Nanobody design against the easA carrier domain

The target was the carrier domain of the nonribosomal peptide synthetase easA from Emericella nidulans.

Target sequence: TNNEVVEKDIREICAEVLRRPVGKIKLDKSFIAQGGDSLLAIKLMARCGEAGYTITINDMLQATSIRELCQSVKLAE

The site was largely helical. It combined a charged stretch of the target running from N2 to E16, a second patch from R47 to Y53, and loop residues at the ends of the chain, T1 and L75 to E77. The binder was a nanobody, numbered sequentially along its chain rather than by an antibody scheme.

Starting nanobody: QVQLQESGGGLVQPGGSLRLSCAASGSIFSISRMGWYRQAPGKQRELVAAIHDDHSALYADSVKGRFTISRDNAKNTVYLQMNSLKPEDTAVYYCTARLAGYAENYWGQGTQVTVSS

The two are predicted to dock like this:
């Protein structure tokens, strides 16, 4: 489904941004809880945009988990 | 490093079909995701469909049920079967590829699709 593809992509992008193996990125934890900060959130937003996903910095900072963040993602139109 | 060559665009009547192809060459790394974007005159570029190397696929709502993305991993080639075409599908369609372990996309030159009577 689109949701499964989005989660796979966002997990991979988070791994690159946080410089961790993709297997260490927990979907039930937030980006911030796993070492993200506001600067890295900007990088995450930019990389997600390249994959066709629009998310805001506020969405990234407010999401309680990566799974929740993925639910706020919009396809670029 | 990676080169993407699109083909299959053209002029078609509403209700018709086209099949786009895009072959990737020059990469020594596996390609994790391939996809198609399109850009109509005066509009922002939009994601149409994407497919991972495990064949899981994602579609924009505007094309679900009409377009089908597929890929041949051995040939590093992605396809977009476009059925029931509408004038609003008129755009330049761009092939994209993302290498395993990288977040950046590589882009093709684009192929024009025109749906007009």
């Amino acid at each position: 489904t689109n949701n499964e593809v989005v989660e796979k992509d966002i997990r991979e992008i988070c791994a690159e941004v946080l410089r961790r193996p993709v297997g260490k990125i927990k979907l039930d934890k937030s980006f911030i809880a796993q070492g993200g900060d506001s600067l890295l959130a900007i990088k995450l937003m930019a990389r997600c945009g390249e994959a066709g996903y629009t998310i805001t910095i506020n969405d990234m900072l407010q999401a309680t988990s990566i799974r929740e963040l993925c639910q706020s993602v919009k396809l670029a139109e | 490093q990676v080169q993407l060559q699109e083909s299959g665009g053209g002029l078609v009547q509403p209700g018709g079909s086209l099949r786009l192809s895009c072959a990737a060459s020059g990469s020594i790394f596996s390609i994790s995701r391939m996809g198609w974007y399109r850009q109509a005159p005066g509009k922002q570029r939009e994601l149409v469909a994407a497919i991972h190397d495990d064949h899981s696929a994602l579609y924009a709502d505007s094309v679900k049920g009409r377009f089908t993305i597929s890929r041949d991993n051995a040939k590093n080639t992605v396809y977009l079967q476009m059925n029931s075409l509408k004038p609003e599908d008129t755009a330049v369609y761009y092939c994209t590829a993302r290498l395993a372990g990288y977040a950046e996309n590589y882009w093709g030159q684009g192929t024009q699709v025109t749906v007009s009577s």

All structures and binding effects described here were computed, not measured in a laboratory. Each design was made from the best design so far, initially the starting nanobody, and its mutations were dropped unless described as kept.

Design 1. With N105Q in place, the target was predicted to be engaged about as well as by the starting nanobody. In CDR3, the longer amide made the same hydrogen bond to the backbone of target E50 as asparagine had. Binder H52 gained packing against target D9, with no evident benefit.

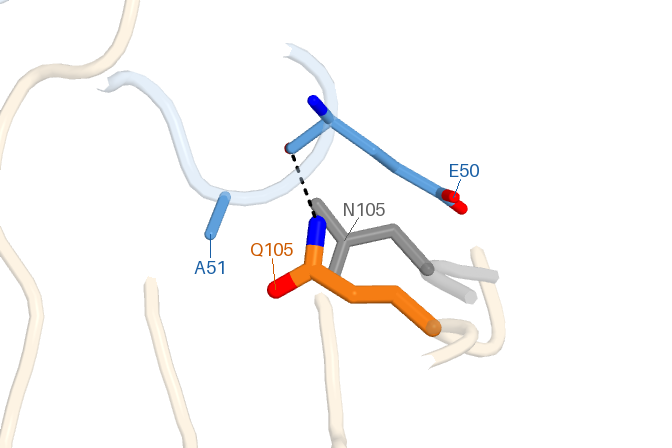
N105Q beside target E50 and A51, with the old side chain in gray, the new one in orange and target residues in blue. These views use one predicted model apiece and draw its polar contacts as dashes; some don't hold up in repeat predictions, and the text doesn't count them.

Design 2. Judged against the best design so far, D53E/Y59F conferred essentially no change in predicted binding. In CDR2, binder D53 had only grazed target K8, and glutamate found no lasting contact. Binder position 59 hydrogen-bonded to target N2 through its backbone, which probably explains why the tyrosine hydroxyl could be spared.

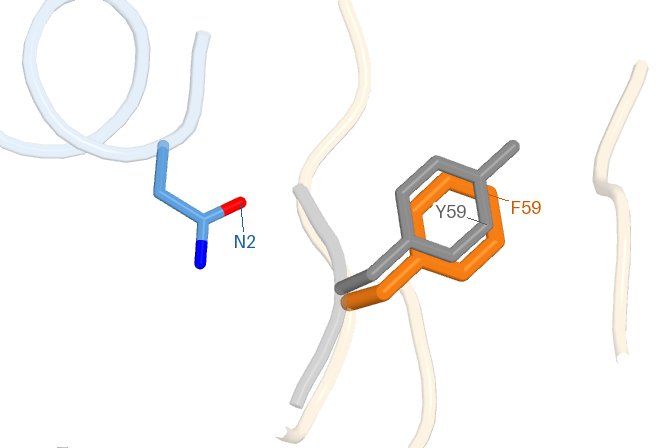
Y59F shown with target N2.

Design 3. With G101S, modelled binding came out about equal to the best design so far. This CDR3 glycine had brushed target E16, while serine had no stable partner. Nearby, binder A103 lost its packing against target R47 at no apparent cost.

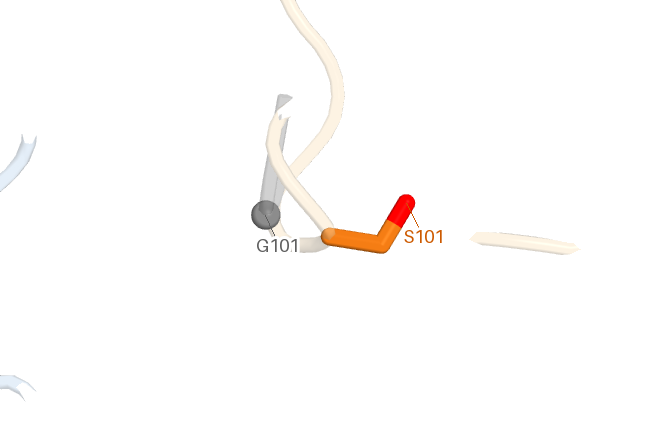
G101S, with no target residue near enough to be drawn.

Design 4. With D54Q/Y59H in place, the target was predicted to be engaged far worse than by the best design so far. No reliable binding pose emerged. In CDR2, binder D54 had formed a salt bridge with target K8, which neutral glutamine cannot reproduce. That was a plausible cause, but the replacement of binder Y59, whose backbone had bonded to target N2, could also have contributed.

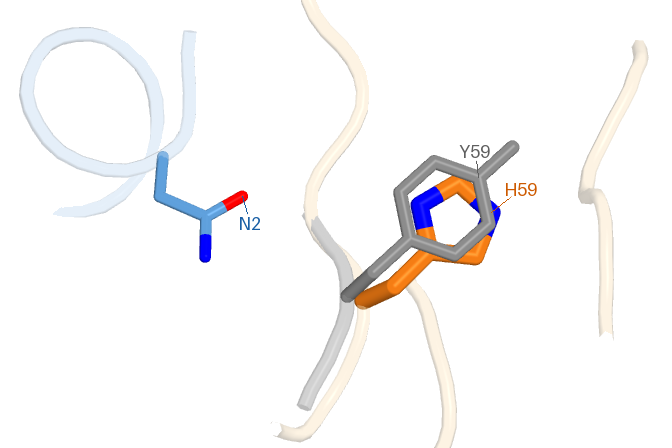
Y59H shown with target N2.

Design 5. Judged against the best design so far, R98L/N105H conferred improved predicted binding, and both CDR3 mutations were kept. Binder R98 had formed salt bridges with target D9 and E12, whereas leucine had no steady contact in this model. Binder Y102 now packed against those acids and hydrogen-bonded to D9. Binder H105 preserved the bond to the backbone of target E50, while binder A103 stopped packing on target R47. Removing the arginine may have made room for the tyrosine, although neither mutation was tested alone.

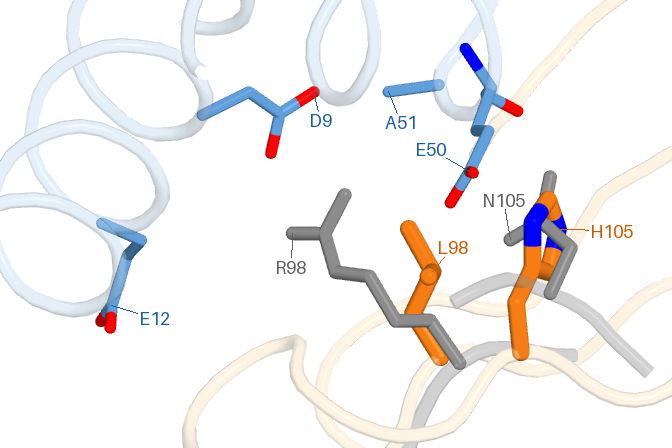
R98L/N105H shown with target D9, E12, E50 and A51.

Design 6. With A57F/Y102K, modelled binding came out weaker than for the best design so far. At CDR2 position 57, phenylalanine only skimmed target T1, N2 and V5, as alanine had. Binder Y102 had hydrogen-bonded to target D9 and lain against D9, E12 and I13, but lysine held none of these despite its complementary charge. Binder E46 also lost its packing on target E77, and binder H105 its bond to target E50. Loss of the aromatic ring seemed the likelier cause.

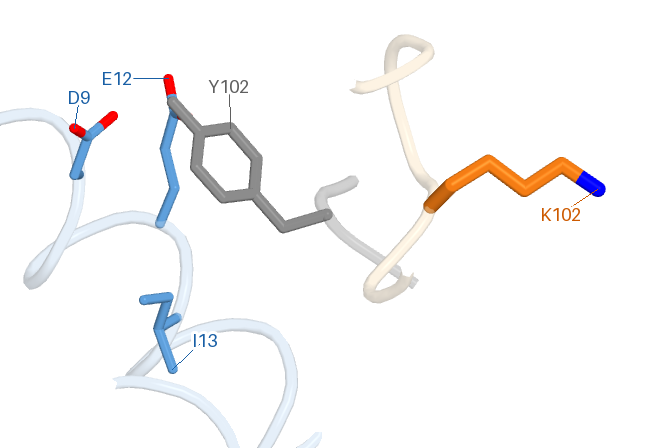
Y102K shown with target D9, E12 and I13.

Design 7. With L58V/Y102R in place, the target was predicted to be engaged far worse than by the best design so far. In CDR2, binder L58 had nestled against target N2, V5, Y53 and L75, and the shorter valine no longer reached Y53. Arginine at binder position 102 retained none of the tyrosine's contacts, and the bond from binder H105 to target E50 again disappeared. Poorer packing at both positions may have added up.

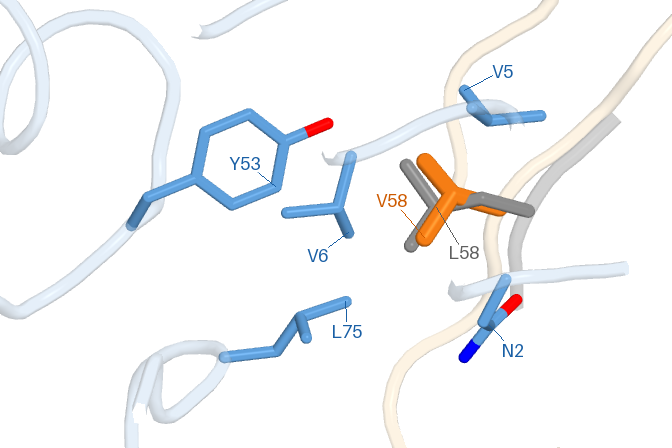
L58V shown with target N2, V5, V6, Y53 and L75.

Design 8. Judged against the best design so far, which now carried R98L/N105H, G101S conferred no appreciable change in predicted binding. Glycine had lightly touched target E12 and E16, and serine touched only E16, just as lightly. Binder framework residue Y37 lost its packing against target G52, apparently without consequence.

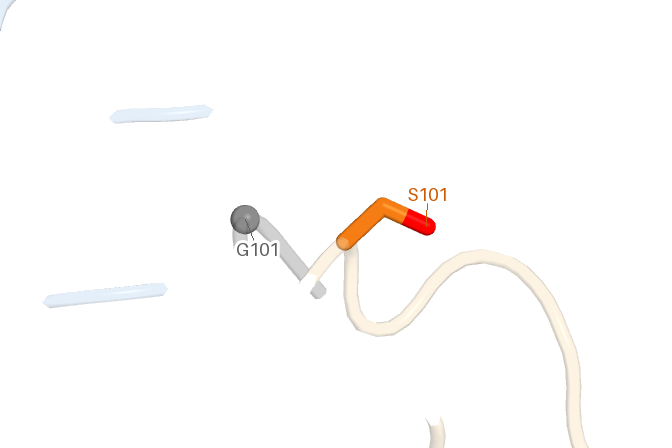
G101S, with no target residue within drawing range.

Design 9. With R33K/Y102H, modelled binding came out far weaker than for the best design so far, and no dependable pose was found. In CDR1, binder R33 had formed a salt bridge with target D9, packed on target A51, and hydrogen-bonded to the A51 backbone and to target Y53. Lysine keeps the charge but lacks the branched guanidinium group that can bond in several directions. Histidine also offered a smaller ring than binder Y102, so either mutation could have been responsible.

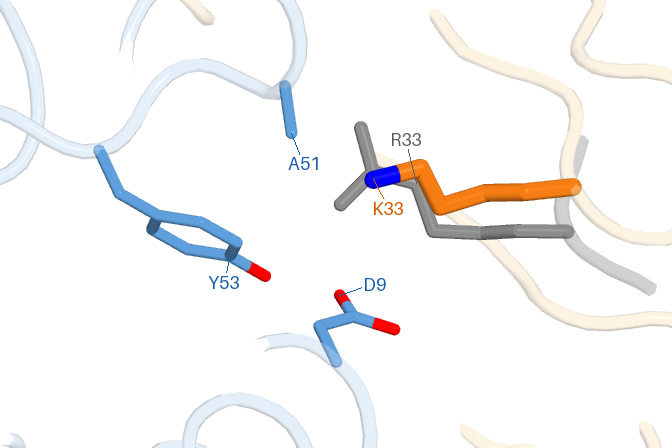
R33K shown with target D9, A51 and Y53.

Design 10. With A57T/L58N in place, the target was predicted to be engaged far worse than by the best design so far. The complex could not be modelled with confidence. Binder A57 had been peripheral, while binder L58 had rested on the largely nonpolar patch of target V5, Y53 and L75. A polar amide probably suited that patch poorly, though the threonine's effect was not separated out.

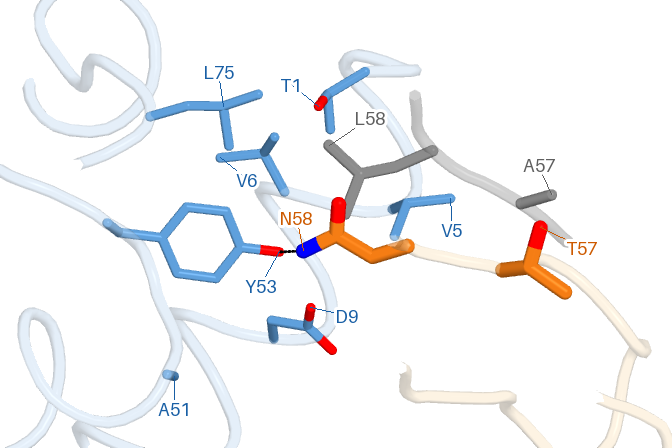
A57T/L58N shown with target residues including V5, Y53 and L75.

Design 11. Judged against the best design so far, R33K/Y59M conferred greatly diminished predicted binding, with no trustworthy pose. As in design 9, lysine replaced the arginine that linked target D9, A51 and Y53, which strengthened the suspicion that binder R33 mattered. Methionine could in principle retain the backbone bond to target N2, but losing the ring at binder position 59 may have disturbed CDR2.

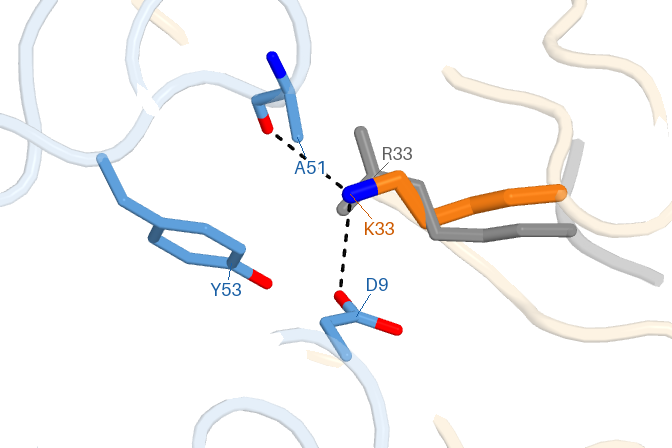
R33K shown with target D9, A51 and Y53.

Design 12. With S32R/G101S, modelled binding came out stronger than for the best design so far, and both mutations were kept. In CDR1, binder S32 had lacked a regular partner, and arginine reached target E12 to form a salt bridge. Binder S101 made a backbone hydrogen bond to target R47, binder A103 packed on R47 again, and binder Y102 added a hydrogen bond to target E12. Binder Y37 lost its contacts with target G52. Since G101S alone had been neutral on the same background, the gain probably depended on the arginine, perhaps in concert with the serine.

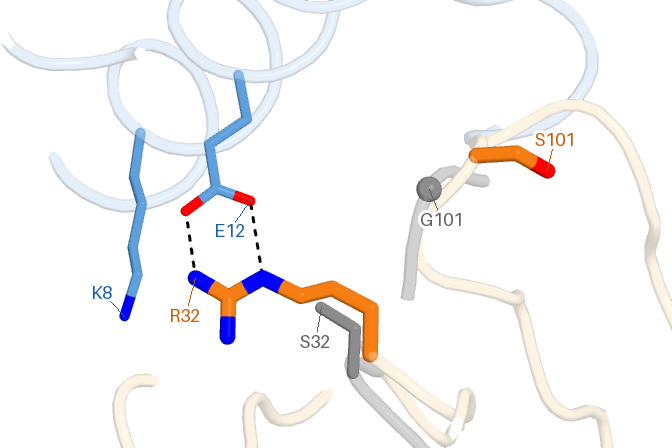
S32R/G101S shown with target K8 and E12, with the old binder laid onto the new pose.

Design 13. With H52R in place, the target was predicted to be engaged far better than by the best design so far, and the mutation was kept. In CDR2, histidine had packed on target K8 and D9 and hydrogen-bonded to D9. Arginine lay along target V5 and K8 and formed salt bridges with both D9 and E12. Its length and positive charge appeared well matched to these acids, which sit about a helical turn apart. Binder R32 also gained packing on target E12, and binder Y37 recovered its hydrogen bond to the backbone of target G52.

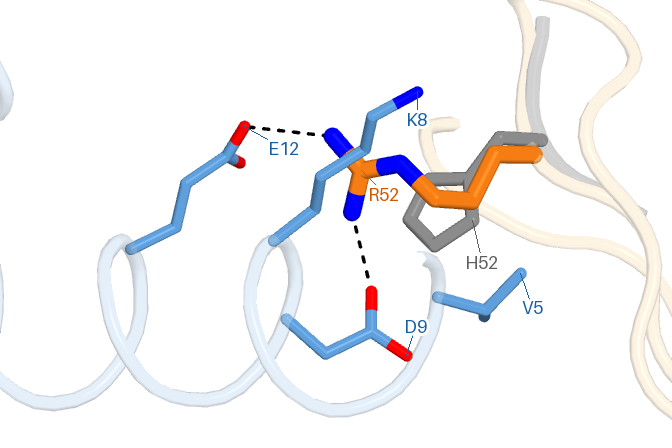
H52R shown with target V5, K8, D9 and E12.

Design 14. Judged against the best design so far, R52F/Y102K conferred greatly diminished predicted binding. No convincing pose remained. Phenylalanine could not replace the salt bridges from binder R52 to target D9 and E12, and lysine removed the ring that had covered those acids and target I13. Both changes affected the same patch, and their shares of the loss were unresolved.

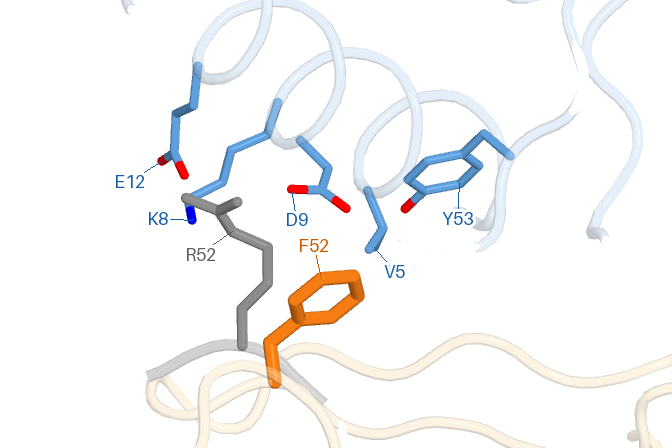
R52F shown with target V5, K8, D9, E12 and Y53.

Design 15. With R52L/S101A, modelled binding came out far weaker than for the best design so far. Leucine preserved the packing on target V5 and K8 but not the salt bridges to D9 and E12, suggesting that packing alone was insufficient. Binder A101 lost the backbone bond to target R47 and only grazed target E16, which may have added to the drop. A new hydrogen bond from binder S56 to target K8 did not compensate.

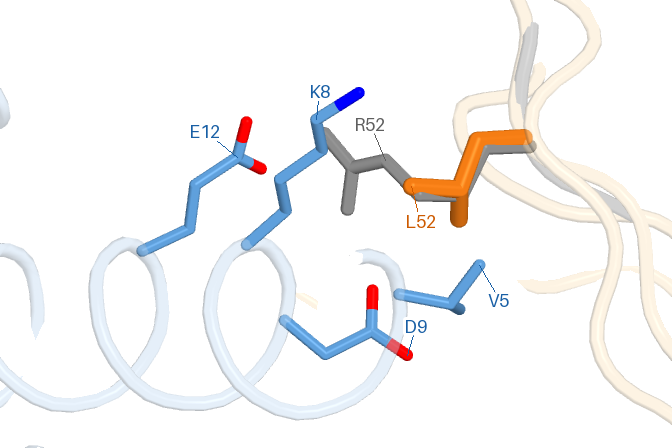
R52L shown with target V5, K8, D9 and E12.

Design 16. With R52H/S56G in place, the target was predicted to be engaged far worse than by the best design so far. Histidine offered just a hydrogen bond to target D9 in place of arginine's salt bridges and packing, and binder R32 stopped packing on target E12. CDR2 position 56 was marginal to the interface as either serine or glycine. The result mirrored design 13 and pointed mainly to loss of the arginine.

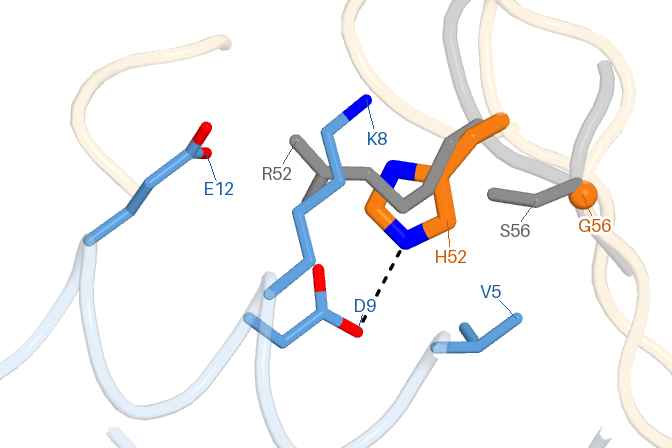
R52H/S56G shown with target V5, K8, D9 and E12.

Design 17. Judged against the best design so far, Y102T conferred diminished predicted binding. Tyrosine had hydrogen-bonded to target D9 and E12 and packed against them and I13, while threonine made no persistent contact. Binder L98, which by this stage rested on target E50 and A51, lost its A51 contact, and binder H105 lost its bond to the E50 backbone. This single mutation suggested that a hydroxyl was not enough without the ring's reach and surface.

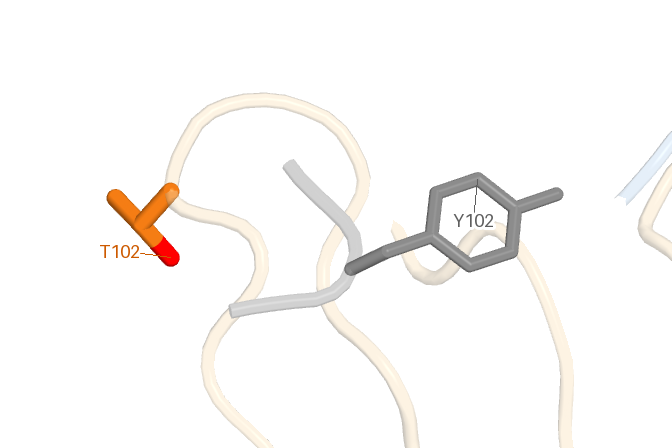
Y102T with the old binder laid onto the new pose, and no target residue close enough to be drawn.

Design 18. With L58H/L98N, modelled binding came out far weaker than for the best design so far, and the pose was uncertain. Binder L58 had packed on target N2, V5, Y53 and L75, and binder L98 on target E50 and A51. Both leucines gave way to more polar side chains, which probably fitted these contacts less well, though either could have dominated.

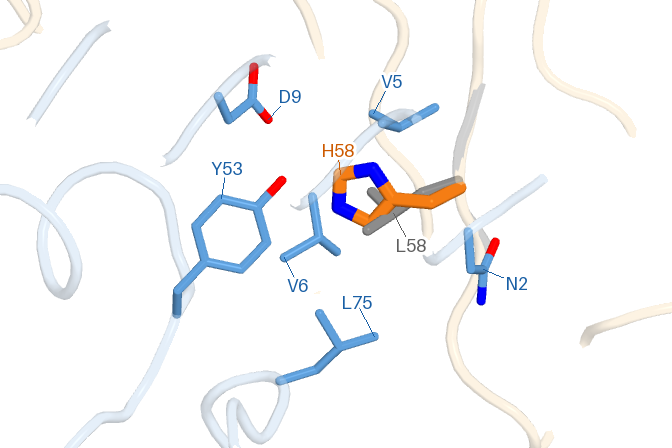
L58H shown with target residues including N2, V5, Y53 and L75.

Design 19. With L58P/Y59W in place, the target was predicted to be engaged far worse than by the best design so far. No credible pose was obtained. Proline removed the leucine's reach toward target V5, Y53 and L75 and may have distorted the backbone beside binder position 59, which had bonded to target N2. The bulkier tryptophan could also have interfered.

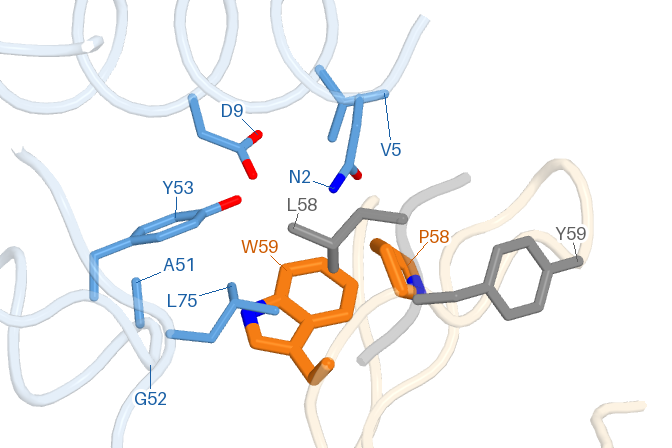
L58P/Y59W shown with target residues including N2, V5, Y53 and L75.

The overall best was design 13, which carried S32R/H52R/R98L/G101S/N105H. It had a confidently modelled interface and was predicted to bind far better than the starting nanobody.

Final nanobody: QVQLQESGGGLVQPGGSLRLSCAASGSIFSIRRMGWYRQAPGKQRELVAAIRDDHSALYADSVKGRFTISRDNAKNTVYLQMNSLKPEDTAVYYCTALLASYAEHYWGQGTQVTVSS

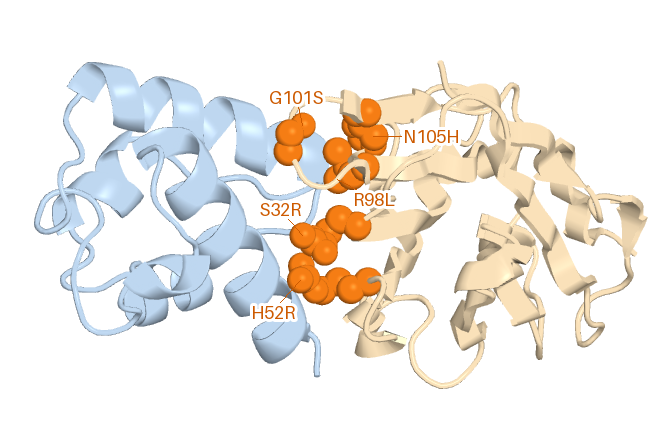
The whole final complex, with the target in pale blue, the binder in pale orange and side chains that differ from the start as orange spheres.

Against this target, the predictions favored surrounding the acids D9 and E12 with arginines and a tyrosine. The clearest evidence was for binder R52, which bridged both acids, and binder Y102, which bonded to them and covered target I13. Binder R32 paired with target E12, and binder R33 tied target D9 to A51 and Y53. Placement seemed to matter more than charge alone, since designs with lysine at binder position 33, or lysine or arginine at 102, fared worse, and one that gave up R98 improved.

Around this center, the models favored binder L58 on the patch of target V5, Y53 and L75, binder D54 opposite target K8, and binder L98 and H105 against target E50. These preferences rested on paired mutations and were less certain. Binder positions 59 and 101 bonded through their backbones, with tyrosine or phenylalanine tolerated at 59 and serine retained at 101. The predictions argued against replacing binder R52 or Y102 and, more tentatively, against exchanging R33, neutralizing D54, or putting a shorter, polar or proline residue at position 58.